The target is a GNAT family acetyltransferase from Haloarculaceae.

Target sequence: MEITTGTVDDVDAVVDQWVSLARGQREYDSHIAPERNRATVREATLRRIVADELLVAREDGELAGFVMFTVESGQYEQDVQRGVVQNLYVAPPYRRQGIGTRLLAATEERFADSGVDRVALNVMAANEDARRFYRRHGYEPHRVELEKPVESDTL

Starting minibinder sequence: SDDDDADDDAAINELLMEVLAQGGTAAALMRFLRRYGDRMTPDKRKLVMMFIEVALEQEYERRQ

Computed backbone of the complex, before any changes:
């Protein structure tokens, strides 16, 4: 198993795995349309490649997983620099082999080398396995997103 | 030794990031490819061409 910086030759495989990730997130009540976002994700993947912000894990030439990340920028000045893990995915046949841990560790190393002070990410609330995974790696809740349906009385 | 190609690729990548930060329109990316294409690695050229395809598709969709 080898982790490398993503290149243009990885784009199609990464986009396919992103769609699989998005489909799986529907189980946890994600509102993201998987297939309809393929073109958007292709552009996002290309932007990550330009910035060296895509890592891929390959085993026997097959894409086992990927991680996209970026250094946070915003309109408000902050007293810390944050790195954001946007997506981390390991395909089902390759799970429970430590690949997710190794992708995350490689990302954190890249952030440390870039002078990042904190690493942030979002996890679907219902995804207990992912929440446990990140807690095991030192991540703690920082911000909570809440939602509720809008009631309609315009029948 | 001659390592001008490695220096060129890093410099071209920074310029590409600037074009993308300014929106990355099809016109801007085509001008970028025309100006720097001969100095790009094959992978970089393929990357820029893929960006142009995406930009053109998005611009076409806005006209529909």
């Amino acid at each position: 198993m080898e982790i490398t910086t993503g290149t243009v030759d990885d784009v199609d495989a990464v986009v396919d795995q992103w769609v699989s990730l998005a489909r799986g997130q529907r189980e946890y009540d994600s509102h993201i349309a998987p297939e309809r976002n393929r073109a958007t994700v292709r552009e996002a993947t290309l932007r990550r490649i330009v910035a060296d912000e895509l890592l891929v894990a390959r085993e026997d030439g097959e894409l086992a997983g990927f991680v996209m990340f970026t250094v946070e920028s915003g309109q408000y000045e902050q007293d810390v620099q944050r790195g954001v893990v946007q997506n981390l995915y390991v395909a089902p046949p390759y799970r429970r082999q430590g690949i997710g841990t190794r992708l995350l560790a490689a990302t954190e190393e890249r952030f440390a080398d870039s002078g990042v002070d904190r690493v942030a990410l979002n996890v679907m609330a219902a995804n207990e396995d992912a929440r446990r995974f990140y807690r095991r790696h030192g991540y703690e809740p920082h911000r909570v997103e809440l939602e509720k349906p809008v009631e309609s009385d315009t029948l | 030794s001659d390592d001008d190609d490695a220096d060129d690729d890093a410099a071209i990548n920074e310029l590409l990031m600037e074009v993308l930060a300014q929106g990355g329109t099809a016109a801007a990316l085509m001008r970028f490819l025309r100006r720097y294409g001969d100095r790009m690695t094959p992978d970089k050229r393929k990357l820029v061409m893929m960006f142009i395809e995406v930009a053109l598709e998005q611009e076409y969709e806005r006209r529909q």

Every structure and every statement about binding here comes from computation, not measurement.

## Round 1: Leu16→Ile/Asp43→Phe

The starting design is our first reference. Its Leu16 rests against the target's Val50, and its Asp43 lies near the like-charged target Asp9. When Leu16→Ile/Asp43→Phe is evaluated for binding, the prediction is unfavorable. The variant has no reliable pose, and either mutation could be responsible.

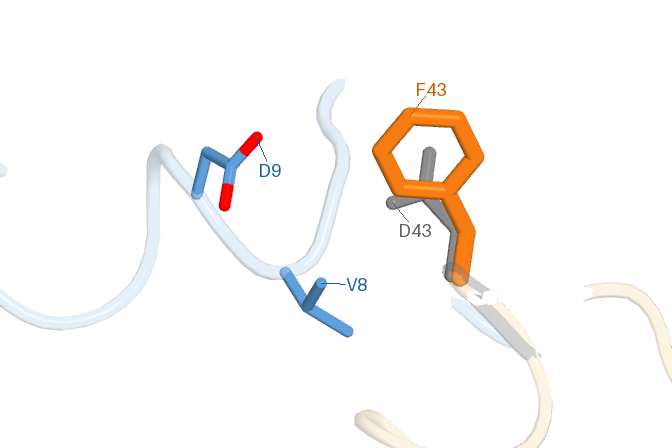
Asp43→Phe near target Val8 and Asp9, with the old side chain gray, the new one orange and target residues blue. Throughout, dashed lines are the polar contacts of just the one model drawn; the discussion ignores those that don't recur across predictions.

## Round 2: Gly23→Gln/Lys46→Tyr

Gly23, in a binder loop, grazes target Arg47, while Lys46 in helix 3 contacts target Val8 and forms a salt bridge with Asp9. Predicted affinity after Gly23→Gln/Lys46→Tyr stands below that of the reference. No convincing complex emerges. Tyrosine cannot supply the salt bridge, which may matter, but the loop changes too.

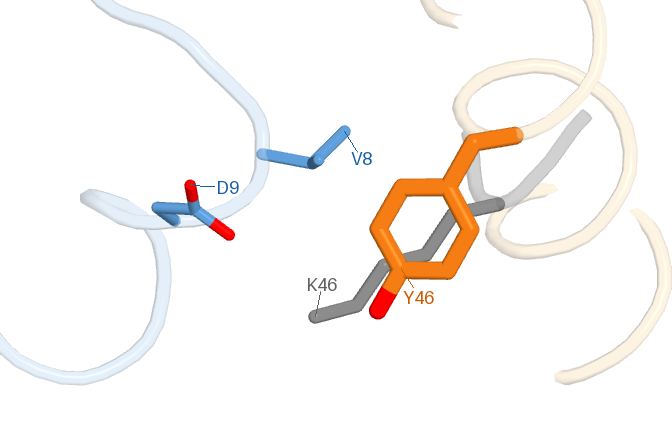
Lys46→Tyr beside target Val8 and Asp9.

## Round 3: Leu47→Tyr

The binder's Leu47, in helix 3, nestles among target Val8, Leu46, Ile49 and Val50. Once Leu47→Tyr is in the sequence, affinity is expected to be lower. The binder's placement becomes uncertain. A large ring tipped with a hydroxyl probably fits poorly in this aliphatic patch.

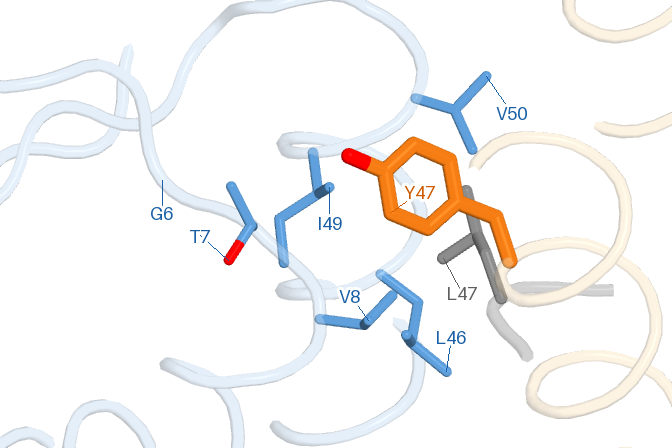
Leu47→Tyr with target Val8, Leu46, Ile49, Val50 and their neighbors.

## Round 4: Leu16→Gln

Here Leu16, the helix 1 residue against target Val50, changes alone. It would seem from the prediction that Leu16→Gln leaves affinity lower. No dependable pose is found. Valine's side chain offers an amide no hydrogen-bond partner, so this position likely needs a well-fitting nonpolar group.

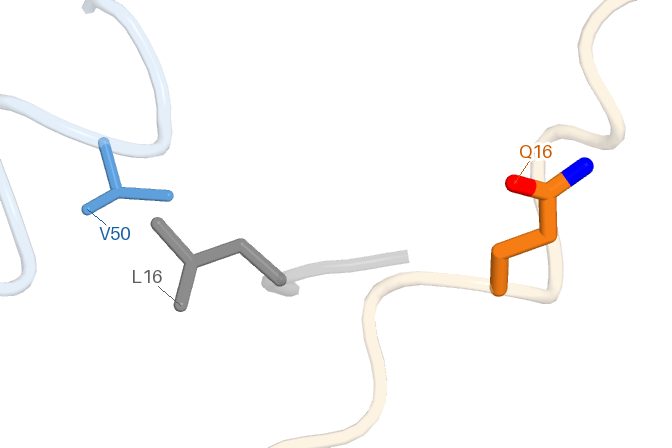
Leu16→Gln near target Val50, with the variant laid onto the earlier design's pose.

## Round 5: Gln58→His

Gln58, in the binder's helix 3, hydrogen-bonds to target Glu43. Gln58→His is predicted to render the binder neither appreciably more nor less potent, and the reference stays. Histidine only brushes Glu43, which suggests that the hydrogen bond contributes little.

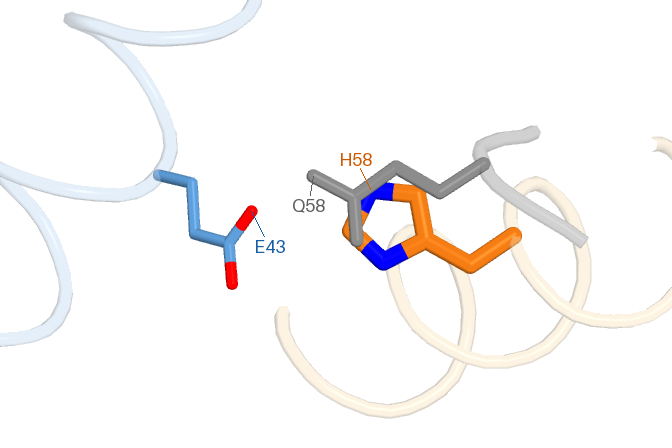
Gln58→His beside target Glu43.

## Round 6: Leu20→Phe/Val54→Ala

The binder's Leu20, in helix 1, touches target Val50 and has a backbone hydrogen bond with target Arg47. Its Val54, in helix 3, leans on target Glu43. As a variant of the reference, Leu20→Phe/Val54→Ala is a weaker binder in the prediction. It cannot be placed with confidence. Crowding at position 20 and lost packing at 54 are both plausible.

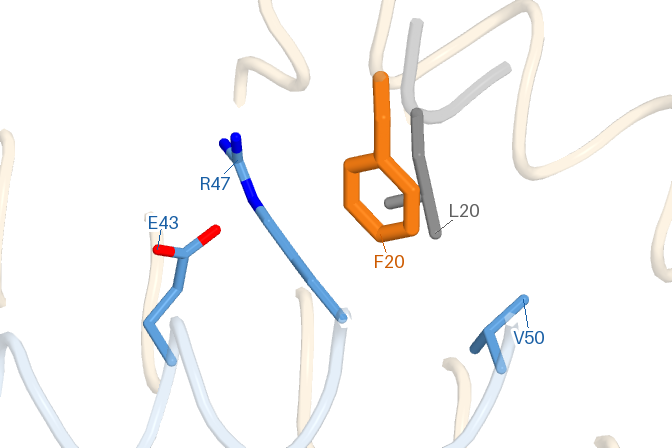
Leu20→Phe with target Glu43, Arg47 and Val50.

## Round 7: Leu20→Met/Val54→His

The same binder positions change again: Leu20, by target Arg47 and Val50, and Val54, by target Glu43. The computed call on Leu20→Met/Val54→His is unfavorable. The pose is again unresolved. At least one of these positions seems particular about its side chain, but paired mutations cannot tell us which.

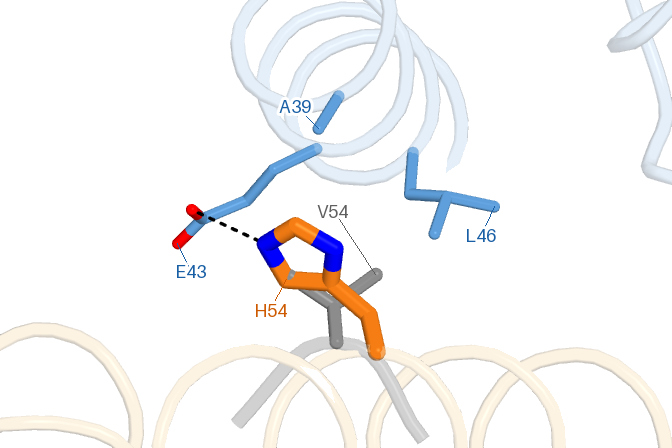
Val54→His with target Ala39, Glu43 and Leu46.

## Round 8: Lys46→Gln/Leu47→Asp

The binder's Lys46 pairs with target Asp9, and its neighbor Leu47 occupies the patch of target Val8, Leu46, Ile49 and Val50. Modelled affinity after Lys46→Gln/Leu47→Asp falls below that of the reference. No trustworthy pose remains. The pair removes a salt bridge and puts a charge against hydrophobic residues, and either could be costly.

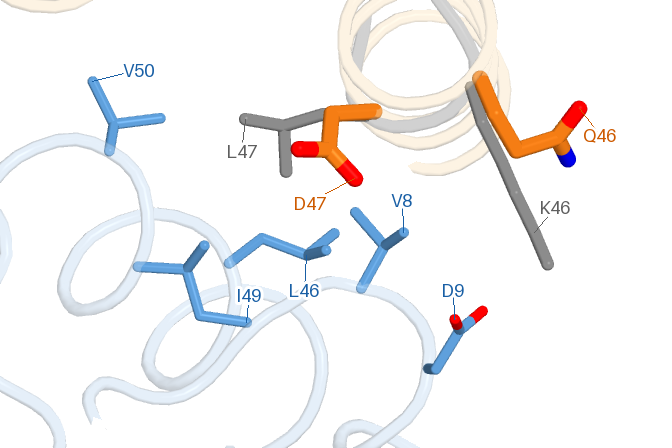
Lys46→Gln/Leu47→Asp with target Val8, Asp9, Leu46, Ile49 and Val50, the variant laid onto the earlier design's pose.

## Round 9: Asp43→Gln/Phe51→Leu

In helix 3 of the binder, Asp43 faces the negative charge of target Asp9, and Phe51 lies across target Leu46, Arg47 and Val50. With Asp43→Gln/Phe51→Leu in the sequence, affinity is predicted to be far higher, and this variant becomes the reference.

Gln43 now hydrogen-bonds to Asp9, while Leu51 keeps only the Leu46 contact. Elsewhere, the binder's Gly23 gains a backbone hydrogen bond with target Arg47, and its Met17 leaves Val50. Replacing repulsion with a hydrogen bond may help, and the smaller leucine may let the binder settle differently, but their contributions cannot be separated.

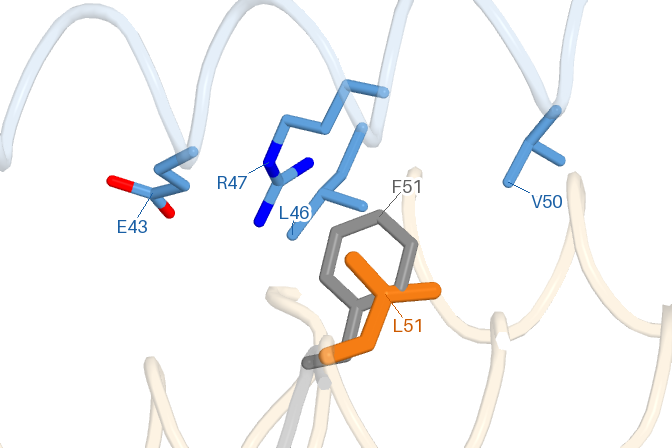
Phe51→Leu with target Glu43, Leu46, Arg47 and Val50.

## Round 10: Glu61→Met

Glu61, near the binder's C-terminus, has no lasting contact with the target. Glu61→Met would seem to leave predicted affinity about where it was, and it is not kept. Methionine finds no steady partner either, so this position probably lies outside the interface.

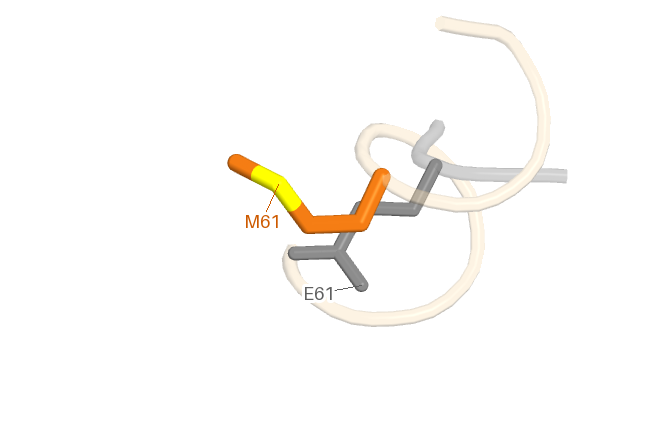
Glu61→Met, with no target residue close enough to be drawn.

## Round 11: Leu47→Ile

The binder's Leu47 still sits among target Val8, Leu46, Ile49 and Val50. Leu47→Ile renders the binder about equally potent in the prediction, so leucine stays. Isoleucine retains only the Val8 contact, and the binder's Gln43 loses its hydrogen bond to Asp9. The contacts do not explain this tolerance, though comparison with tyrosine and aspartate suggests that aliphatic character and size matter more than exact shape.

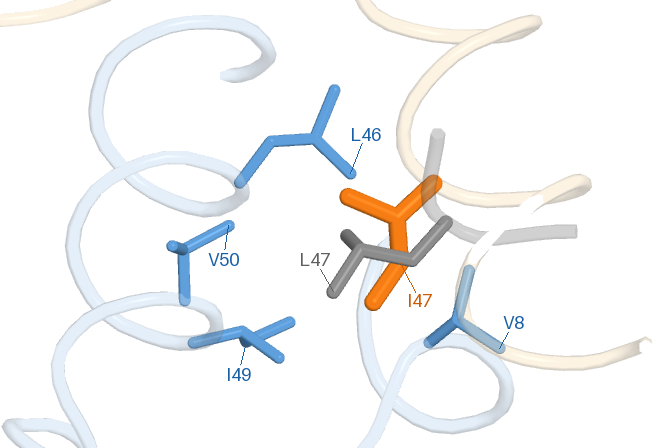
Leu47→Ile with target Val8, Leu46, Ile49 and Val50.

## Round 12: Gly23→Phe

The binder's Gly23 now has its backbone hydrogen bond with target Arg47. Relative to the reference, Gly23→Phe is expected to be a weaker binder. Phe23 preserves that bond, so the contacts give no explanation. The loop may prefer glycine's backbone freedom, which would also fit the glutamine variant in round 2.

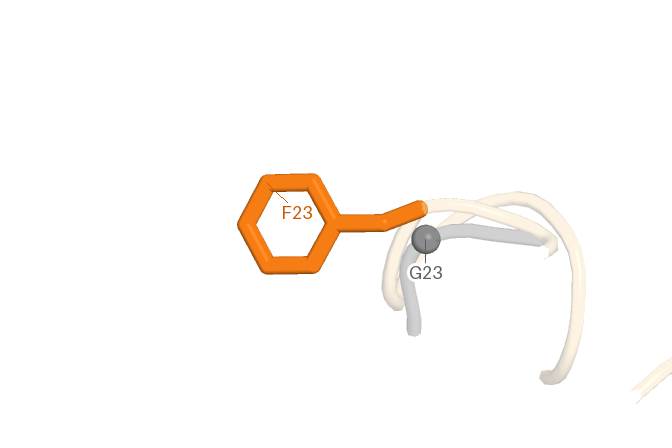
Gly23→Phe, with no target residue near enough to be drawn.

## Round 13: Met17→Trp/Leu51→Glu

Met17, in the binder's helix 1, now rests on target Ala51, and the binder's Leu51 meets target Leu46. Evaluated for binding, Met17→Trp/Leu51→Glu receives a strongly unfavorable prediction. No credible pose is obtained. Tryptophan may be too bulky, glutamate may be ill suited to a leucine neighbor, or both.

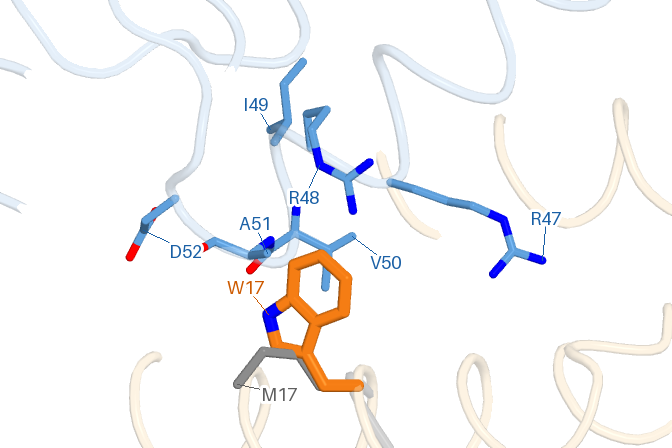
Met17→Trp with target residues Arg47 through Asp52, the variant laid onto the earlier design's pose.

## Round 14: Asp38→Pro/Met50→Ala

Asp38, in the binder's helix 2, makes no persistent target contact, whereas Met50 in helix 3 reaches target Val8, Val11 and Leu46. Predicted affinity after Asp38→Pro/Met50→Ala stands above that of the reference, and both mutations are carried forward.

Pro38 also stays clear of the target, and Ala50 touches only Leu46, so added contact is not the explanation. Alanine might relieve crowding, or proline might stiffen the binder; neither is tested alone.

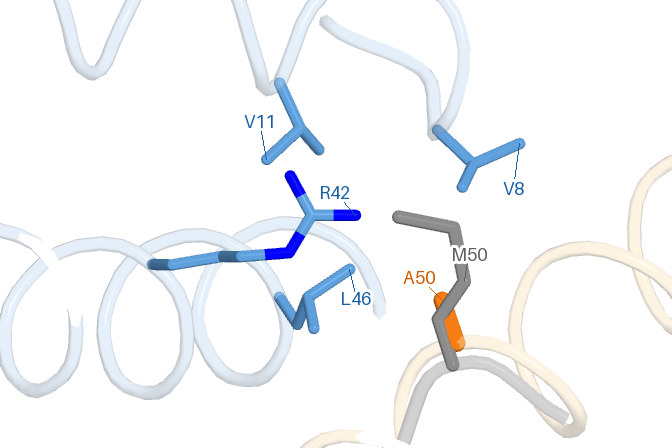
Met50→Ala with target Val8, Val11, Arg42 and Leu46.

## Round 15: Gln58→Leu

The binder's Gln58 still hydrogen-bonds to target Glu43. Once Gln58→Leu is in place, computed affinity is higher, and this design becomes the reference.

Leu58 lies against target Ala39, Thr40 and Glu43, and the binder's Val54 gains contact with Ala39. Even threonine and glutamate have nonpolar carbons to pack against. Covering them is apparently worth more than the hydrogen bond, consistent with histidine giving up that bond at little predicted cost.

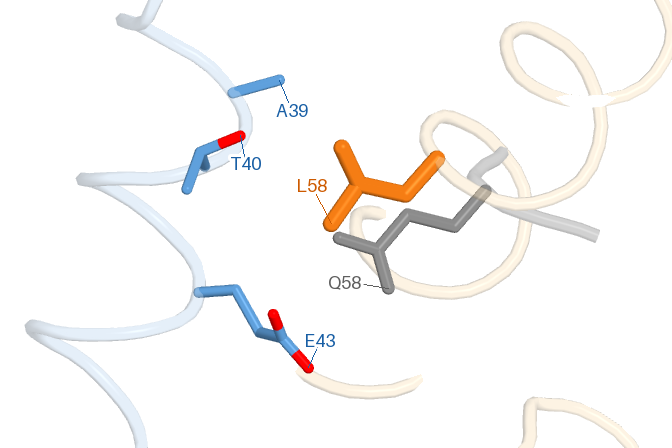
Gln58→Leu with target Ala39, Thr40 and Glu43.

## Round 16: Leu20→Tyr

The binder's Leu20 contacts target Arg47 and Val50 and keeps its backbone hydrogen bond with Arg47. Leu20→Tyr would seem to leave predicted affinity far lower. Tyr20 still touches Arg47 but loses Val50, and the backbone hydrogen bonds to Arg47 from both positions 20 and 23 disappear. Leucine's shape probably seats this stretch of the binder, a reading compatible with the phenylalanine and methionine variants.

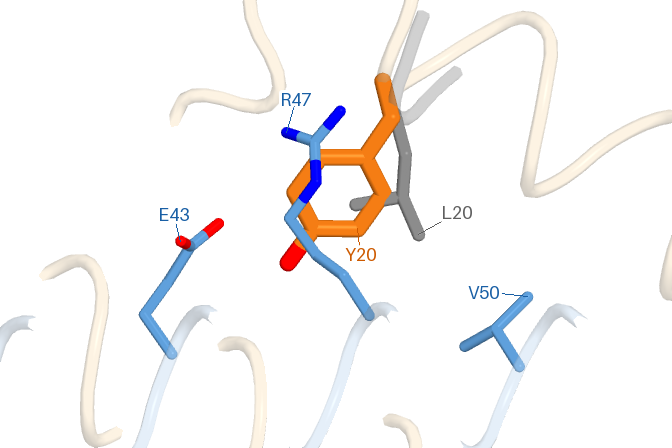
Leu20→Tyr with target Glu43, Arg47 and Val50.

## Round 17: Glu57→Arg

Glu57, in the binder's helix 3, lies against target Ala39. Glu57→Arg is predicted to render the binder far less potent. The binder adopts a different pose, with Arg57 against target Val50. The longer, oppositely charged side chain may disfavor the original arrangement, although the lost alanine contact alone does not explain so large a change.

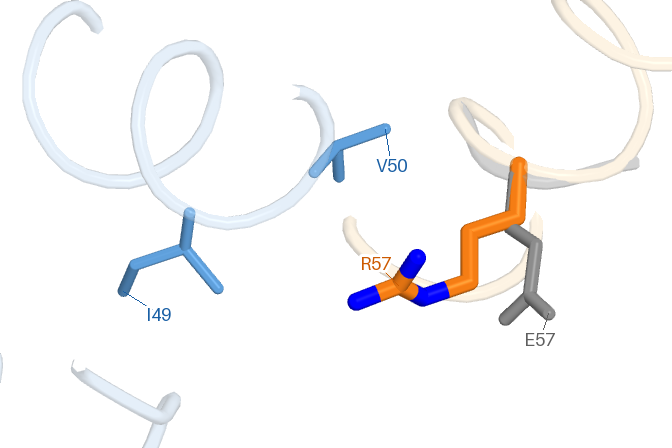
Glu57→Arg with target Ile49 and Val50, the old binder laid onto the new pose.

## What the target wants

The best design is the reference from round 15, carrying Asp38→Pro/Asp43→Gln/Met50→Ala/Phe51→Leu/Gln58→Leu. It has a confidently modelled interface and is predicted to bind far better than the starting design.

Final sequence: SDDDDADDDAAINELLMEVLAQGGTAAALMRFLRRYGPRMTPQKRKLVMALIEVALELEYERRQ

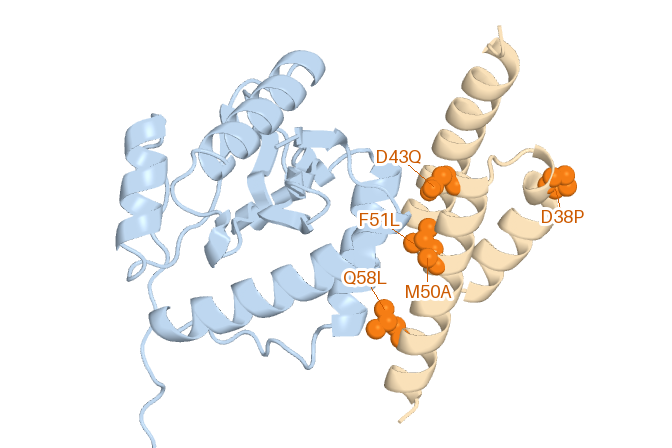
The final complex, with the target pale blue, the binder pale orange and side chains that differ from the start as orange spheres.

The predictions favor modest aliphatic side chains against the target's Val8, Leu46, Ile49 and Val50. On the binder, that means leucine at 16 and 20, and leucine or isoleucine at 47. Ala50 and Leu51 meet target Leu46, though each arrives with a second mutation. Farther along helix 3, leucine is favored at 58, joining Val54 and Glu57 around target Ala39.

Polar contacts border this core. The favored design meets target Asp9 with Lys46 and a neutral Gln43, neither tested alone. Its Asn13 hydrogen-bonds to the backbone of target Val50, while Leu20 and Gly23 make backbone hydrogen bonds with target Arg47.

The predictions argue against tyrosine at binder positions 20 and 47, glutamine at 16, phenylalanine at 23 and arginine at 57. Paired mutations also suggest, less firmly, avoiding acidic residues at 43, 47 and 51, where they would face target Asp9 or the hydrophobic patch.